Client: A tryptophan sits in a loop of this target, sharing the binding site with several tyrosines. The protein is a Pesticidal crystal protein Cry22Aa Ig-like domain-containing protein from Flavobacteriaceae, and the binder is a nanobody.

Target sequence: MNLLKHKIMKKFIYKIIPVIAISLLWSCTQDLDTEGISRITTYNEIELVGDENYIVDQGTAYTEPGALAYEGETDVSDQVVIKESIDVNTPGYYPVSYYIENVDGFGKTITRNVYVLPGDRSKSDVYAGTYTGEVSNGTFPDATIITHLGDGLYYADDFIGARYRIGSGYGAAYMIPAYFYVTGDGLSYAALLTDSPWGPWEVVSPTLTGTTFSHNLKQGTFSTPVKLIKQ

Starting nanobody: EVQLVESGGGLVQPGRSLTLSCAASGFSISNYNTGWYRQAPGKQRELVAAIYGQYTPYADSVKGRFTISRDNAKNSIYLQMNSLRPEDTALYYCAAPNLEDSSDDYWGQGTQVTVSS

In silico complex, binder last:
């Protein structure tokens, strides 16, 4: 009896901000049928000033770069509502939201991903590459790609070493992306964010030996070992 | 015997809508994480939409166009697909995977959706 072990996931911090849906602009353009009774809705365009993925060295000040917003040709950037809760003394992921509402009450939100990273961290490109996953249900070449996003922020597309994608045969939907940093001595690492559609995963007992990553991934009471070996 | 049986696939023109149904038997879908997955020729299988406890993840490519729903009384899940595009062409599977033990997961045989003029 191993039913229902996958159920309880609390809310997760949303970080997906790649593209503002253009399709909303299409649905709101109503030529001639609204003439004389209502006006054509003008949706706000909003874009970040500065980097979408913004890195703050731990203990240093965060200076909010802001956002630009336009309603048609009108600059409404001073109406952007910014919500942030950044603790520069605690390494972690801190999404910042930027919200604006047009004169007709239609809102739009975009997000900046702010990462507070330890000052004493690795910035080496040596960790970027393709990794073999040694996991509880097999050993899988080409299991994980690690990308150095810059300034010591790393991204792994599947921090569970293809356990689900290949080992269980579930495909790419079951990859567990992670954003992480490597300690300055190169002996450990820490996840800032696991971007799983099934809720967060905890990285437990991280050990880095050269370029070999060893950890458990934990969700609730379930924990499974992962070793990533650079190819 | 445990079964997941998909229906509602077919050939449709771009911009049209289609509803997929998945009837489960031999287990209660209220006790499982259930969802829709798709595989296009030459591509890996991908999540389309799922119900996982309080989470209802959608693939980015279908957000705002597709809606998953569940009817526990009929032991069924549904996928409402609006504004269909040629890139939605795929074999669509209903599934109840077990993330801790894949020997206790269930997959349907799939239903084909083809979006073409």
């Amino acid at each position: 009896m191993n039913l229902l072990k996958h159920k309880i996931m609390k809310k997760f911090i949303y970080k997906i901000i790649p593209v503002i849906a253009i399709s909303l602009l299409w649905s709101c353009t109503q030529d001639l049928d609204t003439e004389g009774i209502s006006r054509i809705t003008t949706y706000n365009e909003i874009e970040l000033v500065g980097d979408e993925n913004y890195i703050v060295d731990q203990g240093t000040a965060y200076t909010e770069p802001g956002a630009l917003a336009y309603e048609g040709e009108t600059d409404v950037s001073d109406q952007v509502v910014i919500k942030e809760s950044i603790d520069v003394n605690t390494p972690g992921y801190y999404p910042v939201s930027y919200y604006i509402e047009n004169v007709d009450g239609f809102g739009k939100t975009i997000t900046r991903n702010v990462y507070v990273l330890p000052g004493d961290r690795s910035k080496s490109d040596v960790y970027a590459g393709t990794y073999t996953g040694e996991v509880s249900n097999g050993t899988f070449p080409d299991a994980t790609i690690i990308t150095h996003l810059g300034d010591g922020l790393y991204y792994a597309d599947d921090f569970i070493g293809a356990r689900y994608r290949i080992g269980s045969g579930y495909g790419a939907a079951y990859m567990i992306p992670a954003y992480f940093y490597v300690t300055g001595d190169g002996l450990s690492y820490a996840a800032l964010l696991t971007d799983s559609p099934w809720g967060p995963w905890e990285v437990v007992s991280p050990t880095l030996t050269g370029t070999t990553f060893s950890h458990n991934l934990k969700q609730g009471t379930f924990s499974t070992p992962v070793k990533l070996i650079k190819q | 015997e445990v079964q997941l049986v998909e229906s509602g696939g077919g050939l449709v023109q771009p911009g049209r809508s289609l509803t997929l149904s998945c009837a489960a038997s031999g287990f209660s879908i209220s006790n499982y994480n259930t969802g829709w997955y798709r595989q296009a020729p030459g591509k890996q299988r991908e999540l389309v939409a799922a119900i996982y406890g309080q989470y209802t993840p959608y693939a980015d490519s279908v957000k705002g166009r597709f809606t998953i729903s569940r009817d526990n009384a009929k032991n069924s899940i549904y996928l409402q697909m609006n504004s269909l595009r040629p890139e939605d062409t795929a074999l669509y599977y209903c599934a109840a995977p077990n993330l801790e033990d894949s020997s206790d997961d269930y997959w349907g045989q799939g239903t084909q959706v083809t979006v073409s003029s």

Consultant: Every structure and binding verdict here is a prediction from modelling, not a measurement. Numbering runs sequentially along each chain, without an antibody scheme. Each variant is compared with the parent, the best design so far.

Client: Does swapping the binder's Asn31 to Gln improve or worsen binding?

Consultant: It improves predicted binding, so Gln31 carries forward. Neither side chain at this CDR1 position touches the target steadily. The pose shifts, but the contacts don't explain the gain.

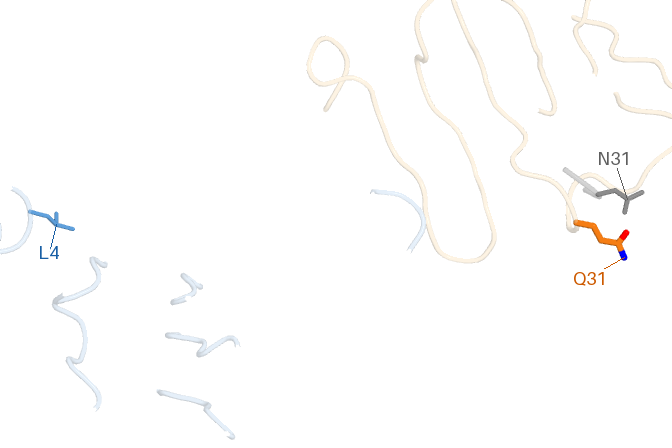
Asn31 to Gln with target Leu4, showing the old side chain in gray, the new in orange and the target in blue. Each close-up shows one of several predicted models, with close polar atoms joined by dashes; the text follows the consensus of the predictions, so the two can differ.

Client: Say we change Tyr55 to Leu. Gain, loss or no real change?

Consultant: A large predicted loss. In CDR2, Tyr55 lies against the target's Trp198 and Gly199, and with leucine no reliable pose emerges. A flat ring may fit that loop better than a branched chain.

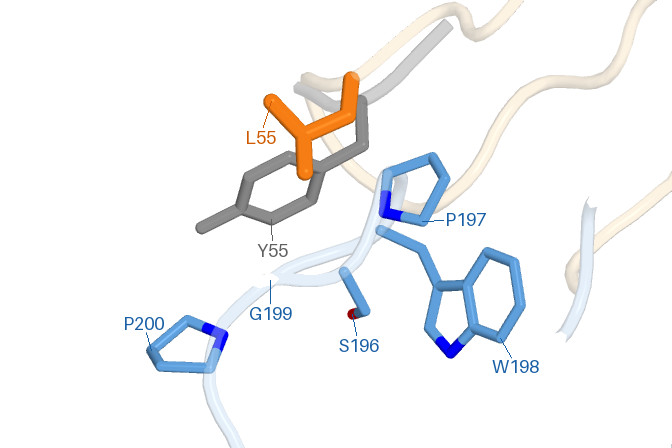
Tyr55 to Leu, overlaid on the parent's pose, with target Pro197, Trp198 and Gly199.

Client: Tyr55 to His: keep or toss?

Consultant: Toss; expected binding falls sharply, and the binder's placement is uncertain. A ring alone seems insufficient against target Trp198, perhaps because histidine is smaller and more polar than tyrosine.

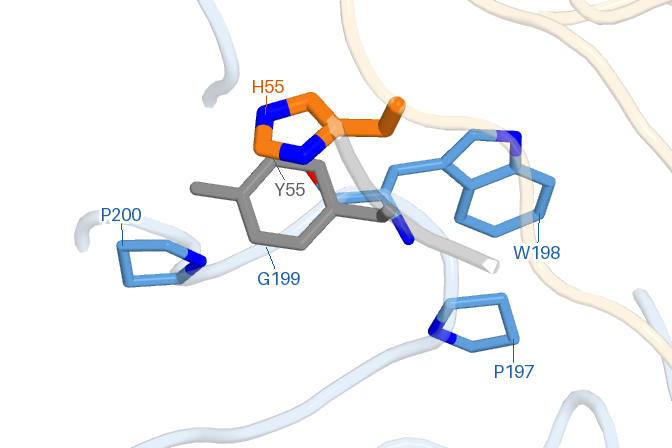
Tyr55 to His, with target residues Pro197 through Pro200.

Client: Up, down or flat after Asn33 to Val?

Consultant: Down, by prediction. Asn33 in CDR1 has no steady target contact to lose, and the variant has no dependable pose, so the cause is unclear.

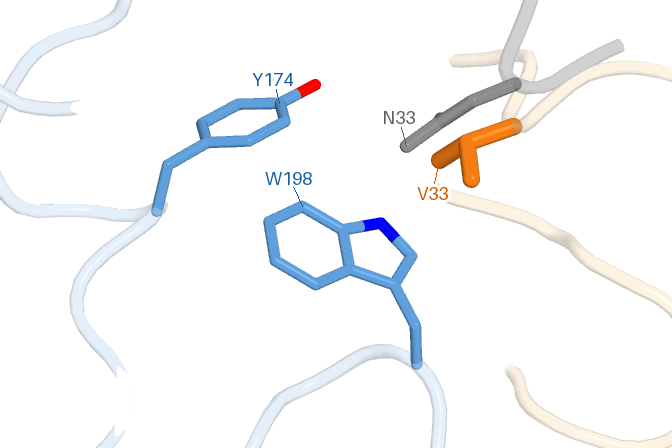
Asn33 to Val, with target Tyr174 and Trp198.

Client: What verdict would you give Tyr55 to Arg plus Glu100 to Asp?

Consultant: Strongly unfavourable for modelled binding, with no settled pose. The parent's Glu100, in CDR3, rests against target Phe222 and makes a backbone hydrogen bond with target Arg163. Shortening it may hurt, though losing Tyr55 could be enough.

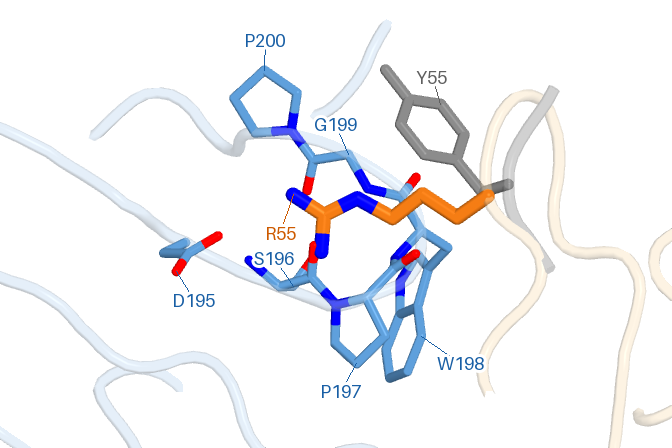
Tyr55 to Arg, overlaid on the parent's pose, with target residues Asp195 through Pro200.

Client: Does Tyr52 to Trp with Asp105 to Asn improve or worsen things?

Consultant: It greatly worsens predicted binding. In the parent, CDR2's Tyr52 meets target Trp198, while CDR3's Asp105 touches and hydrogen-bonds to target Tyr170. The variant cannot be placed reliably, and either the added bulk or the lost charge could be responsible.

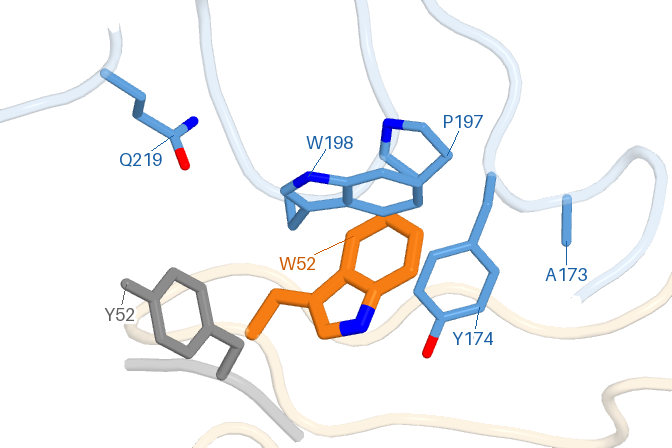
Tyr52 to Trp, overlaid on the parent's pose, with target Tyr174, Pro197 and Trp198.

Client: Suppose we take Tyr52 to Arg and Asp105 to His. Gain, loss or neither?

Consultant: A large computed loss, again without a trustworthy pose. The same partners of target Trp198 and Tyr170 change together, so their effects can't be separated.

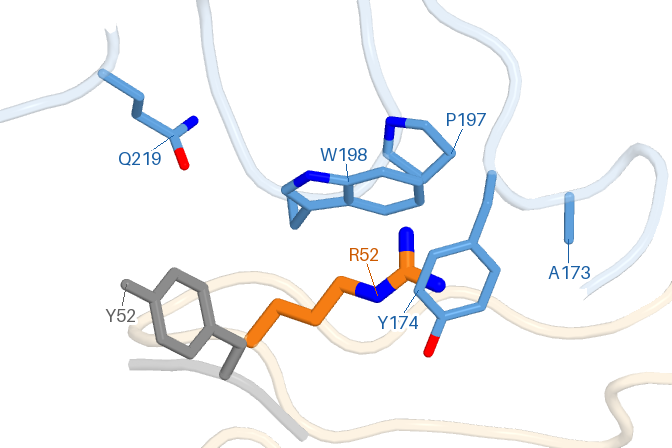
Tyr52 to Arg, overlaid on the parent's pose, with target Tyr174, Pro197 and Trp198.

Client: Asn33 to Ile with Pro97 to Leu: keep or toss?

Consultant: Keep; predicted binding improves greatly, and both swaps join the parent. The pose shifts, and Ile33 reaches target Trp198. In CDR3, Leu97 retains proline's contact with target Tyr170 and adds Tyr174. Covering these aromatic rings with nonpolar side chains plausibly helps, but neither swap can be credited alone.

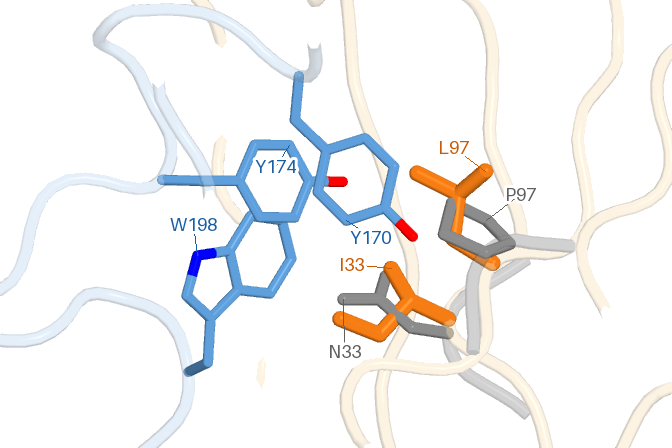
Pro97 to Leu and Asn33 to Ile, with target Tyr170, Tyr174 and Trp198.

Client: Up, down or flat for Tyr55 to Lys plus Ser102 to Gly?

Consultant: Far down in the modelling, with the pose unresolved. This removes both the ring beside target Trp198 and the CDR3 side chain touching target Ser168. The drop matches the other Tyr55 replacements, so it says little about Ser102.

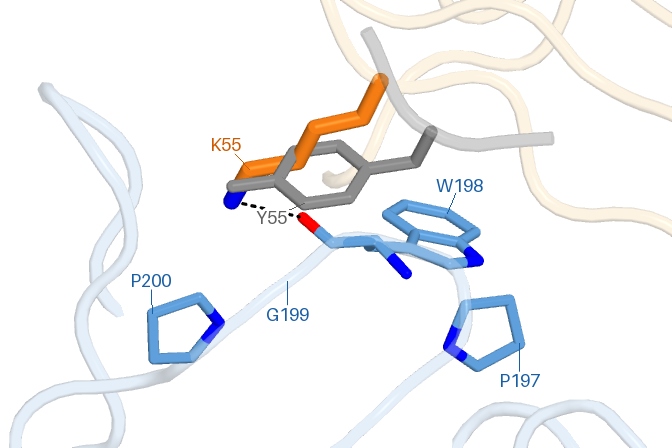
Tyr55 to Lys, with target residues Pro197 through Pro200.

Client: Your verdict on Ile33 to Leu with Leu99 to Ala?

Consultant: Unfavourable; expected binding goes down. Leu99 in CDR3 nestles among the target's Tyr164, Tyr170 and Tyr174. Alanine holds only Tyr164, including the backbone hydrogen bond. Leu33 keeps target Trp198 and adds Tyr174, so the shrunken side chain at 99 looks the likelier cause.

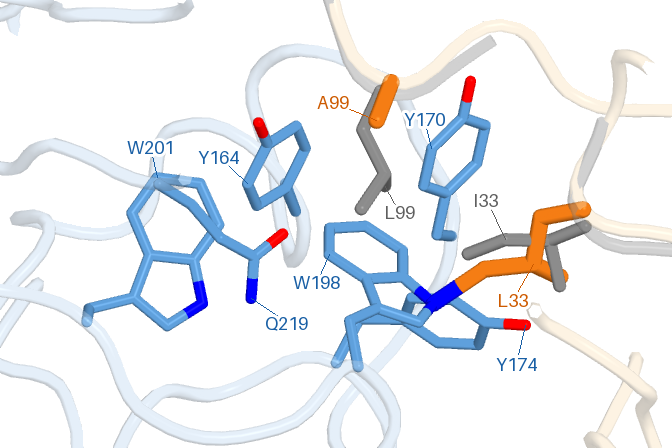
Leu99 to Ala and Ile33 to Leu, with target Tyr164, Tyr170, Tyr174 and Trp198.

Client: Does Asn98 to Gly improve or worsen binding?

Consultant: It worsens predicted binding. Asn98 in CDR3 only grazes target Tyr170, whereas glycine makes a backbone hydrogen bond to it, and new contacts appear elsewhere. However, binder Leu99, Glu100 and Ser102 lose their respective links to target Tyr174, Arg163 and Ser168. Glycine's flexibility may let the loop rearrange at a net cost.

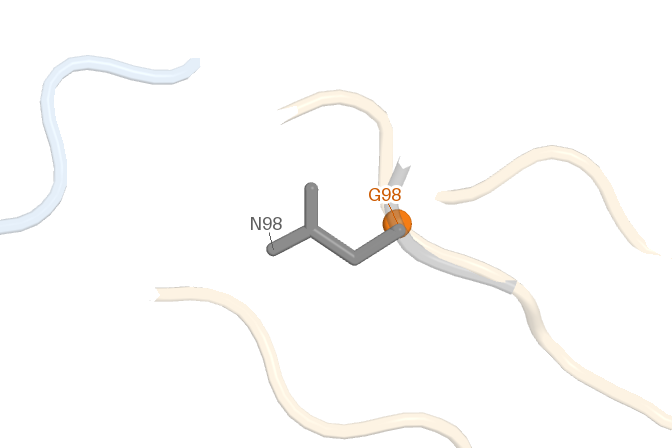
Asn98 to Gly, with the parent overlaid on the variant's pose.

Client: Say we combine Tyr52 to Trp with Leu99 to Asn. Gain, loss or no real change?

Consultant: No real change is predicted, so the parent stays. Trp52 still meets target Trp198. Asn99 gives up target Tyr170 and Tyr174 but keeps Tyr164 and adds a backbone hydrogen bond with Arg163, so gains and losses may cancel. Tryptophan at 52 is evidently tolerable in this setting.

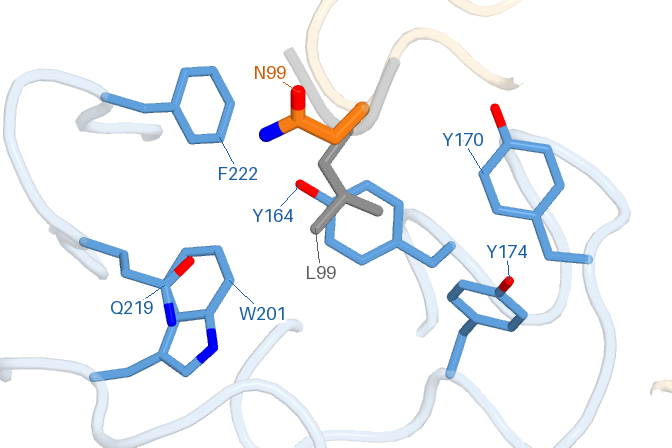
Leu99 to Asn, with target Tyr164, Tyr170 and Tyr174.

Client: Ile33 back to Asn, plus Pro57 to Asn: keep or toss?

Consultant: Keep; computed binding improves, making this the parent. Position 33 leaves target Trp198 to touch and hydrogen-bond with Tyr174. Asn57 in CDR2 preserves proline's contacts with target Pro197 and Trp198. In the binder's framework, Tyr37 moves from target Tyr174 to Tyr170, bonding to its backbone, while Leu47 picks up Tyr174. Better polar pairing may explain the gain, though the two swaps aren't separated.

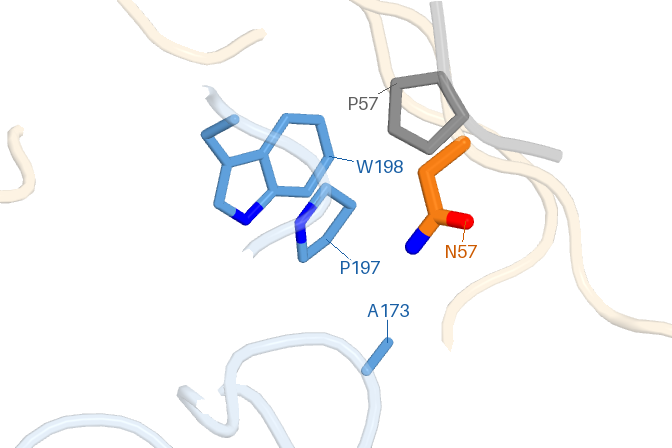
Pro57 to Asn, with target Ala173, Pro197 and Trp198.

Client: Up, down or flat after Leu99 to Trp?

Consultant: Down, in the prediction. Tryptophan newly reaches the target's Trp198, Trp201 and Gln219 and adds a backbone bond with Arg163, but loses Tyr170. The Asn99 variant also loses that contact without a net penalty, so bulk may be the problem here. More contacts need not mean a better fit.

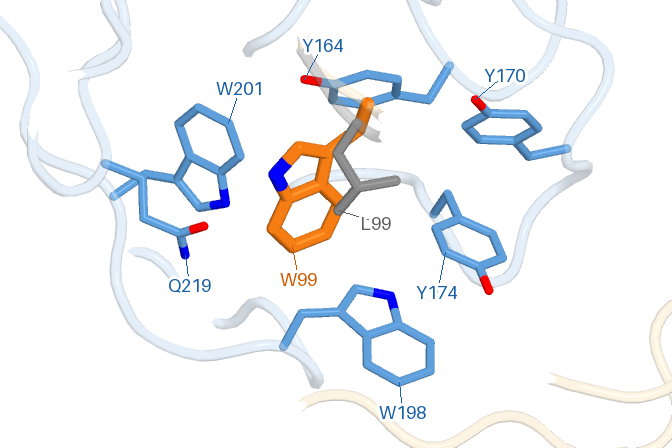
Leu99 to Trp, with target Tyr164, Tyr170, Tyr174, Trp198 and Trp201.

Client: Which design comes out best overall?

Consultant: The one carrying Asn31 to Gln, Pro57 to Asn and Pro97 to Leu, with Asn33 restored. Its predicted binding is far better than the start's, and its interface is modelled with confidence.

Final sequence: EVQLVESGGGLVQPGRSLTLSCAASGFSISQYNTGWYRQAPGKQRELVAAIYGQYTNYADSVKGRFTISRDNAKNSIYLQMNSLRPEDTALYYCAALNLEDSSDDYWGQGTQVTVSS

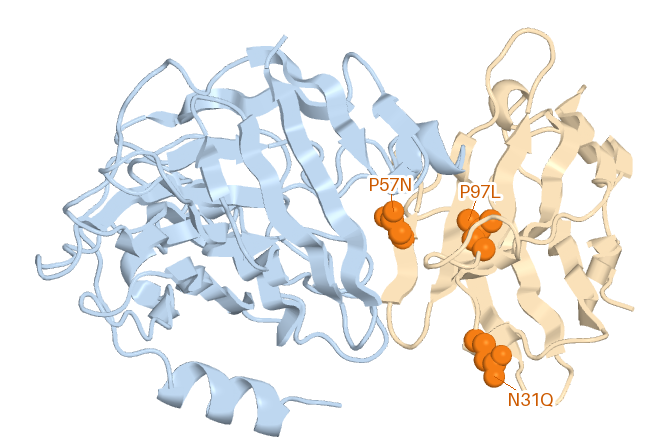
The final complex, with the target pale blue, the binder pale orange and side chains that differ from the start as orange spheres.

Client: So what does this target want from a binder?

Consultant: The predictions favour covering two aromatic patches. Around target Trp198, they favour tyrosine at binder position 55 and an aromatic ring at 52, with Asn57 alongside. Against target Tyr164, Tyr170 and Tyr174, they favour leucines at 97 and 99, bordered by hydrogen bonds from the binder's Asn33, Tyr37 and Asp105. Gln31 is preferred for no visible reason.

The choices at 33, 57 and 97 rest largely on paired swaps, so they are safest used together. Avoid valine at 33, glycine at 98 and tryptophan at 99, be wary of alanine at 99 or altering Asp105, and above all keep Tyr55.